The binder covered a patch on ribosomal protein uL22c from Chlorokybus atmophyticus where a helix presents methionine, isoleucine and phenylalanine side chains, flanked by glutamates, a glutamine and a short polar stretch. The starting design, a 93-residue minibinder, laid its second and third helices across it. All structures and effects here came from computational evaluation of the interface, not from experiments.

Target: MTQTGKSNIEAKAFARYITMSPYKVRRIVDQIRGRSYEEALMILQFMPYRACNPVLKVLYSAAANAKHNLGLNKSELSISEVKVDQGPVMKRFQPRAQGRGYPIRKPTCHISLTVKGLK

Starting design: SSLRDLLRELADRLEALGSPRAQRIARFIRRMVANPDGDPRRFRRQARTFMEVAIHRLQDEANIDLPFDLSDEEGIERFLRAVDRAVERRRRR

A model of the two together, with the target as the first chain:
Amino acid sequence: MTQTGKSNIEAKAFARYITMSPYKVRRIVDQIRGRSYEEALMILQFMPYRACNPVLKVLYSAAANAKHNLGLNKSELSISEVKVDQGPVMKRFQPRAQGRGYPIRKPTCHISLTVKGLK
Amino acid sequence: SSLRDLLRELADRLEALGSPRAQRIARFIRRMVANPDGDPRRFRRQARTFMEVAIHRLQDEANIDLPFDLSDEEGIERFLRAVDRAVERRRRR
Repeated sequence: MTQTGKSNIEAKAFARYITMSPYKVRRIVDQIRGRSYEEALMILQFMPYRACNPVLKVLYSAAANAKHNLGLNKSELSISEVKVDQGPVMKRFQPRAQGRGYPIRKPTCHISLTVKGLK
Repeated sequence: SSLRDLLRELADRLEALGSPRAQRIARFIRRMVANPDGDPRRFRRQARTFMEVAIHRLQDEANIDLPFDLSDEEGIERFLRAVDRAVERRRRR
């Protein structure tokens, strides 16, 4: 018979339309998937990538949701799931000295992060 | 620097608690402190995060009541003394 305690309670956070490559963000989240909240924070601090900022924000949001909605202490959390989906590719014009631009591609992505109690 | 010294002191206390989570946090702190080539702004940002993680872990495992003013060095030192007292009590059990 399956125990239904806190092991089945999760909290999520999302960040959408982040102007960063999903491939770069995926490399970062791969390093934190399955880790405790504390360890994930520390791992992200060692990464020198700009793409860590939205991942940190989503991680903080998921932990805050767990505390507020489920009463879980941050010390009890682990990262159970992180997904990075492709978003729309935005086209921009890069200015040049002649006042004409040429198209550049700005990729976007969406981050979904789930935390759960370690117990 | 004095910030590096505080981080070493936090790592020492985490190791004294001995839990696997406390020891992992201490290892990250020691790795950060050993790195001589940091951007100073980046180091301060890293240090703030690691101190918050360490202090929270110590409070939870040593069952320490706040209130300590952890925004300055004297408050952190009082906190560390409280941790030392708690660790000593555990050894006597």

Each mutant was built on, and compared with, the best design so far, called the incumbent.

The first was I25L, in helix 2, where the isoleucine packed against the target's E38 and M42. Predicted binding was weaker, and no reliable pose emerged. Leucine is just as greasy but branches farther from the backbone, so shape probably mattered.

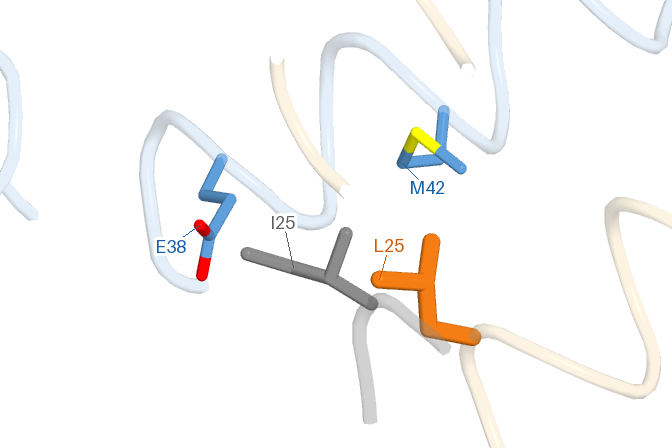
Binder mutation I25L beside target E38 and M42, with the old side chain gray, the new one orange and target residues blue. Throughout, dashed lines are the polar contacts of just the one model drawn; the description keeps to bonds found in a majority of the models.

R24Y+I25A+M32W changed three helix 2 residues: R24 formed a salt bridge with target E39, I25 lay against E38 and M42, and M32 touched F46. It ranked far worse, with no dependable placement. Lost charge pairing, a cavity or tryptophan's bulk could each have contributed.

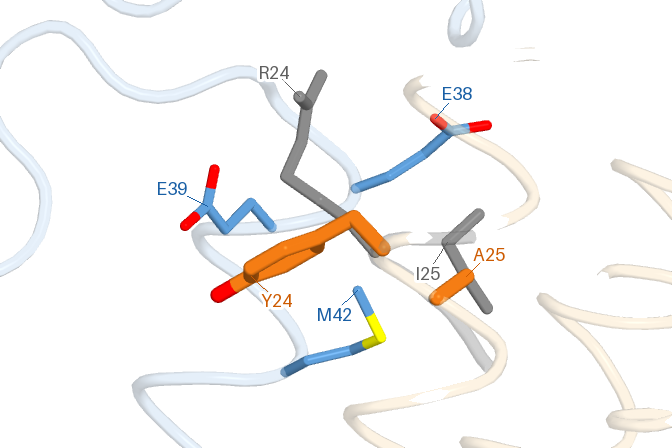
R24Y and I25A, overlaid on the earlier pose, with target E38, E39 and M42.

T49Q lengthened a helix 3 residue that rested on the target's Q45. The mutation was computed to be unfavorable and left the pose uncertain. A long, flexible polar side chain may have fitted poorly where a compact one had sat.

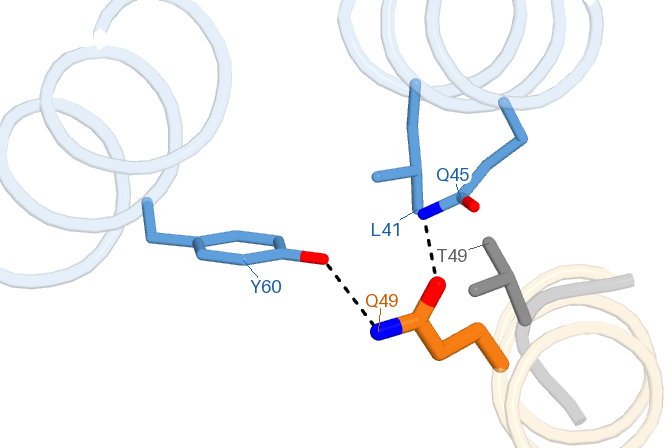
T49Q with the target's L41, Q45 and Y60.

R42D reversed the charge of a helix 3 arginine that only grazed target Q45, M47 and P48. Predicted binding was essentially unchanged, and the incumbent stayed. The aspartate made no lasting contact, while binder R21 gained a salt bridge to target E38. The arginine apparently contributed little here.

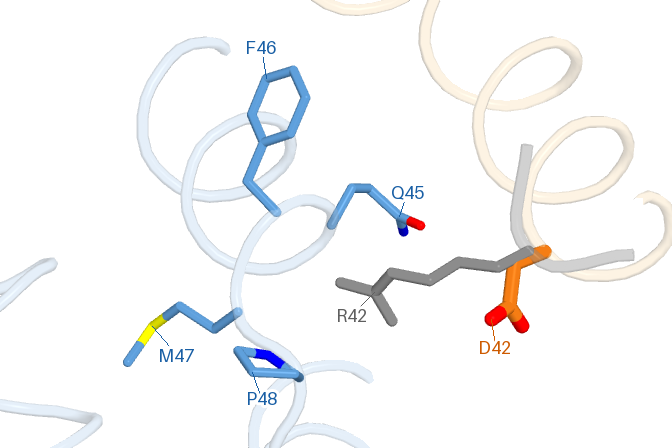
R42D near target Q45, F46, M47 and P48.

R21Y+R31F+R57V replaced three arginines. R21 and R57 both hydrogen-bonded to the backbone of target S75; R21 also touched L118, R57 paired with E38, and R31 leaned on F46. Predicted binding was much weaker, without a trustworthy pose. Removing positive, hydrogen-bonding groups near E38 and S75 was a plausible cause, though no mutation was isolated.

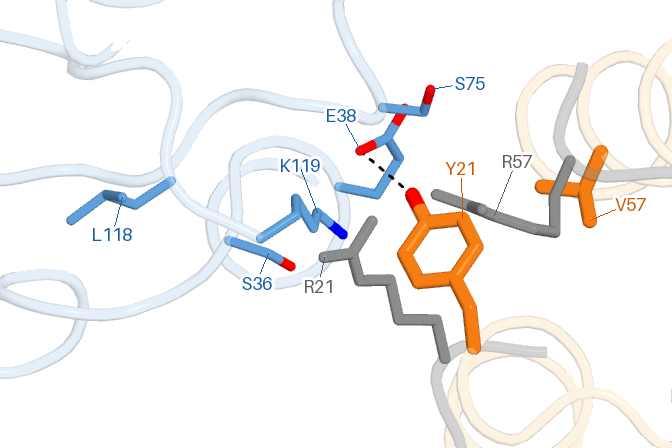
R21Y and R57V among target S36, E38, S75, L118 and K119.

M32E+F50M+V53G altered the middle of the interface, where M32 met target F46, F50 spanned M42, Q45 and F46, and V53 covered E38 and M42. This mutant ranked far worse and could not be placed with confidence. It put a charge beside a hydrophobic patch, removed a ring and introduced helix-loosening glycine, any of which might have hurt.

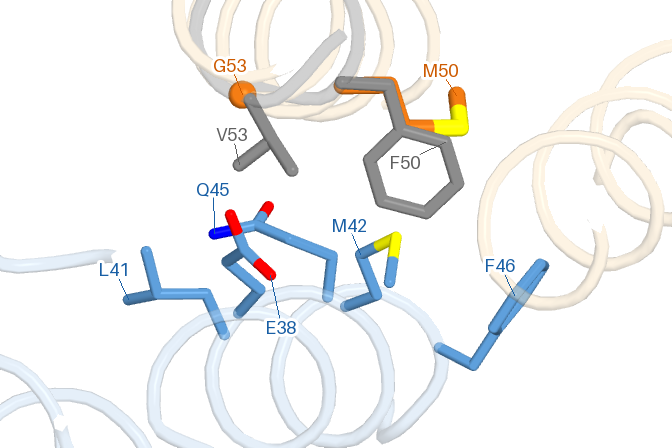
F50M and V53G, overlaid on the earlier pose, with target E38, L41, M42, Q45 and F46.

Next came F28L+M32A+D60Y. F28 contacted the target's E39, M42, I43 and F46, M32 touched F46, and D60, in helix 3, hydrogen-bonded to S75. Predicted binding was stronger, making this the incumbent. L28 kept all those neighbors except I43, A32 still reached F46, and Y60 packed against S75 and E76. Smaller side chains may have eased the fit around F46, or tyrosine may have suited the acidic E76 better than aspartate; the credit could not be divided.

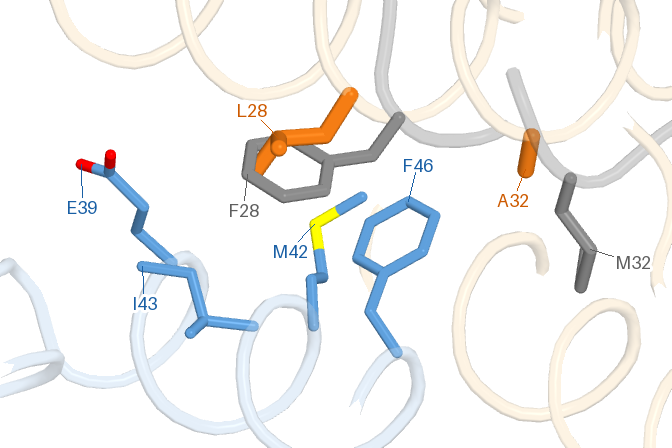
F28L and M32A with target E39, M42, I43 and F46.

I25L was tried on this new background, where the isoleucine still touched target E38 and M42. It ranked worse. The binder adopted a different pose with L25 against F46, suggesting that leucine did not support the original arrangement.

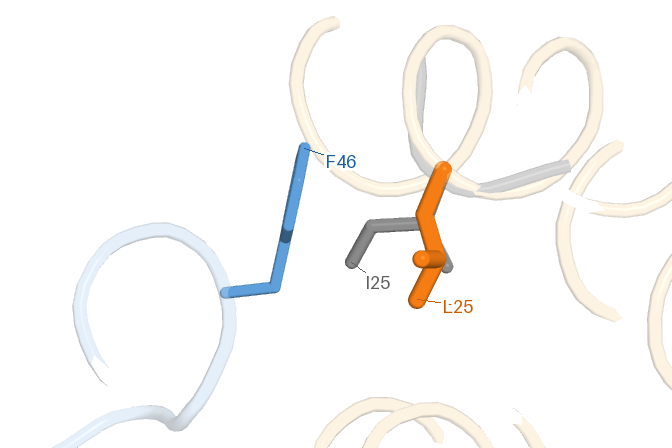
I25L and target F46, with the old binder superposed on the mutant's pose.

T49N+F50V+Y60H ran along helix 3, changing T49 against target Q45, F50 against M42, Q45 and F46, and Y60 against S75 and E76. The combination was computed to be strongly unfavorable, and no convincing pose was found. Valine probably could not cover what phenylalanine had, but the other two mutations could have shared the blame.

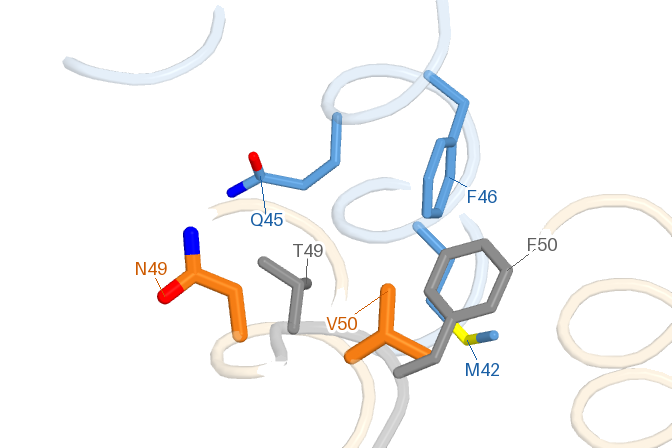
F50V and T49N beside target M42, Q45 and F46.

T49V swapped a hydroxyl for a methyl on the threonine touching target Q45. The mutant ranked better and became the incumbent. V49 kept that contact, and binder Y60 additionally reached target N73. Together with T49Q, this suggested a preference for a compact nonpolar group against the glutamine's carbon chain.

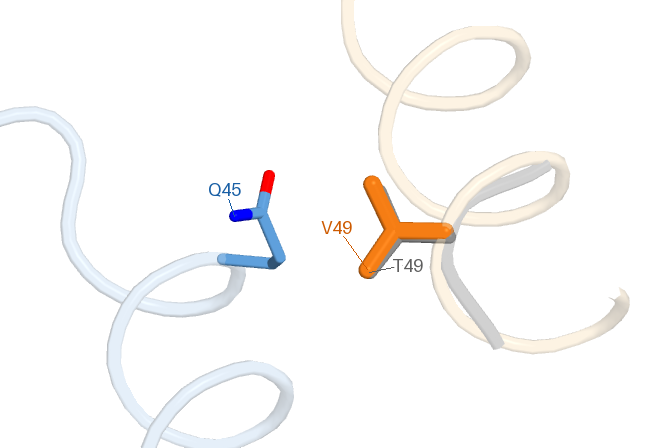
T49V next to target Q45.

With V49 in place, I25L again replaced the isoleucine lying on target E38 and M42. Predicted binding was much weaker. L25 ended up on F46 in an altered pose, so the change at position 49 had evidently not made leucine acceptable.

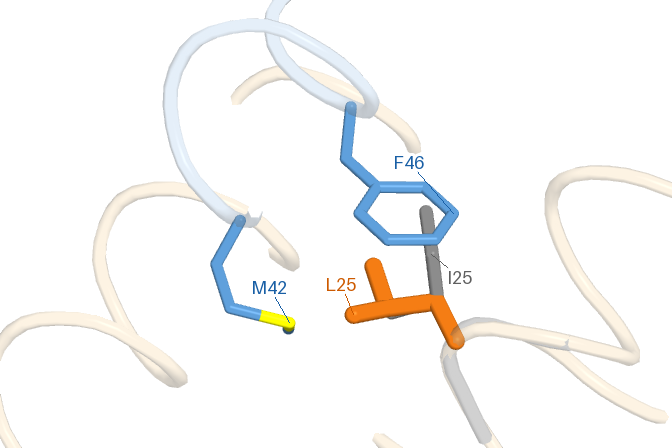
I25L with target M42 and F46, the old binder superposed on the mutant's pose.

E88A removed a charge in helix 4, at a position with no steady target contact. It ranked about the same and was not kept. The alanine also stayed clear of the target. Binder Y60 lost its packing on target N73 and a hydrogen bond to E76, hinting that those contacts were not decisive.

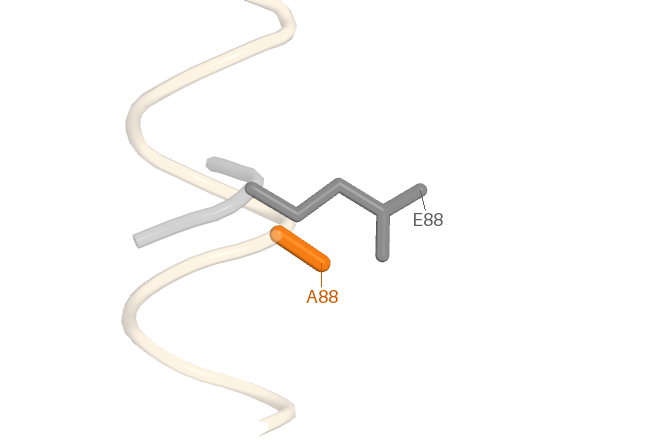
E88A, with no target residue close enough to draw.

Q46F put a ring in place of a helix 3 glutamine that packed on target Q45. The result was computed to be unfavorable. The new ring touched both Q45 and the target's F46, and binder L28, R42 and V49 picked up contacts with I43, the F46 backbone and L41, respectively. However, L28 and R31 lost the target's F46 side chain, and F50 lost Q45. The ring seemed to have displaced better packing than it supplied.

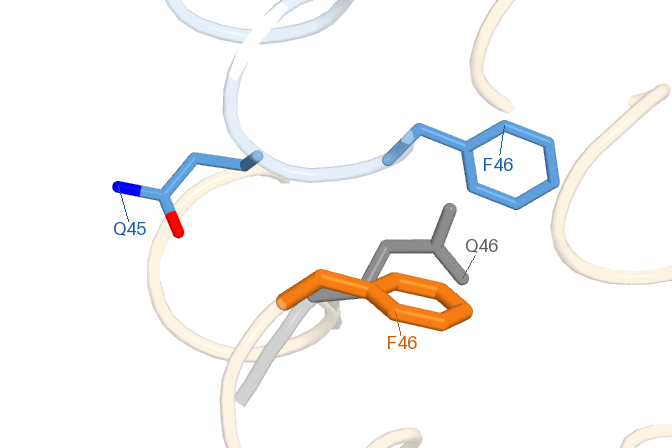
Binder mutation Q46F beside the target's Q45 and F46.

P20E changed a proline near the start of helix 2 that had no persistent contact with the target. Predicted binding was stronger, and the mutant took over as incumbent. Glutamate made no steady contact either, so the interface did not explain the gain. An effect on the binder's own helix was one possibility.

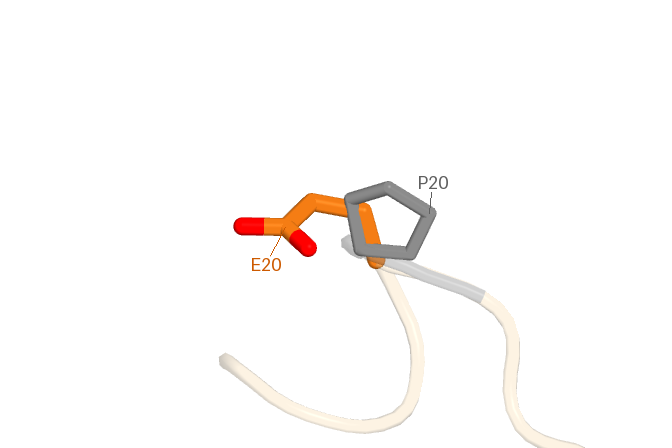
P20E, with no target residue near enough to show.

R21S+R31E+Y60H involved three residues around the rim. R21 paired with target E38, hydrogen-bonded to the S75 and L77 backbone and touched L118; R31 lay on F46; and Y60 met N73, S75 and E76. The mutant ranked far worse. In its changed pose, S21 and E31 had no stable partners and H60 sat on target P48. Losing several anchors together probably let the binder shift.

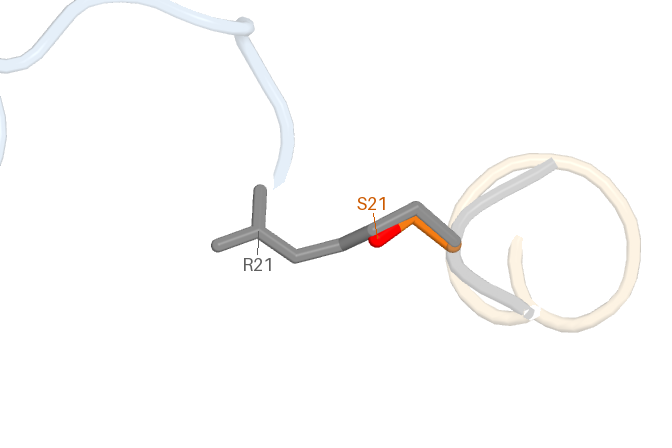
R21S, with the old binder superposed on the mutant's pose and no target residue in range.

I25L was then tested alongside E20, with the isoleucine still seated on target E38 and M42. It was computed to be strongly unfavorable. Once more the pose changed and L25 met F46, supporting the inference that isoleucine's shape helped hold the binder in register.

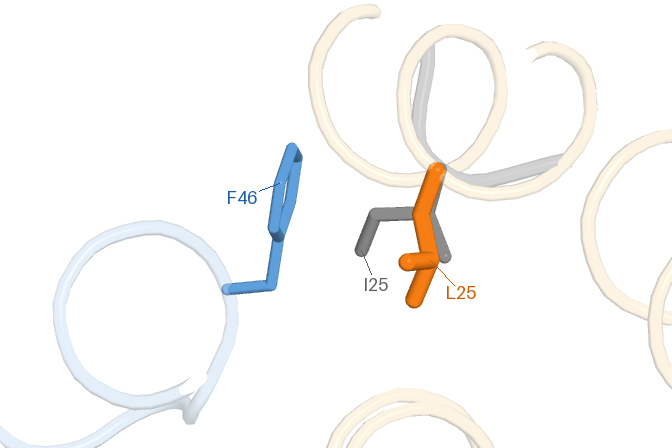
I25L near target F46, with the old binder superposed on the mutant's pose.

The overall best design carried P20E+F28L+M32A+T49V+D60Y. It ranked far better than the start, and its interface was predicted with confidence.

Final design: SSLRDLLRELADRLEALGSERAQRIARLIRRAVANPDGDPRRFRRQARVFMEVAIHRLQYEANIDLPFDLSDEEGIERFLRAVDRAVERRRRR

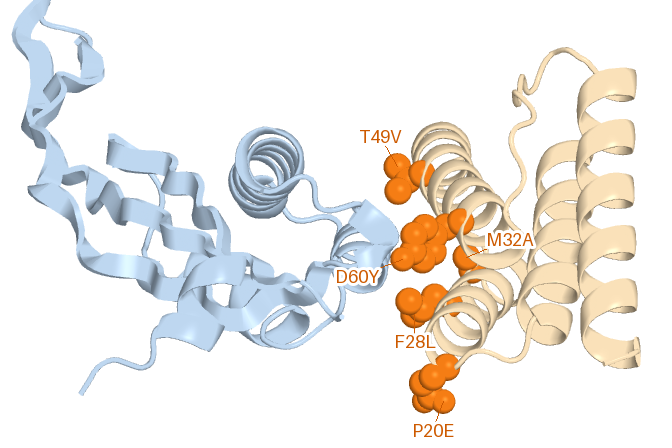
The final complex, with the target pale blue, the binder pale orange and side chains that differ from the start as orange spheres.

The predictions favored a closely fitted hydrophobic center over the target's M42, Q45 and F46. On the binder, that meant isoleucine at 25, a compact valine at 49 and retention of F50 and V53, with the smaller L28 and A32 accepted as part of a set. Around that center, the favored design kept R21 and R57 for target E38 and the S75 backbone, R24 for E39 and R31 over F46, and placed Y60 against N73, S75 and E76. Support for these rim positions came from combined mutations and modelled contacts. Glutamate was preferred to proline at 20, for unclear reasons.

The predictions argued against leucine at binder position 25, glutamine at 49 and phenylalanine at 46, and against combinations that shrank the central side chains at 50 and 53 or stripped away the rim arginines.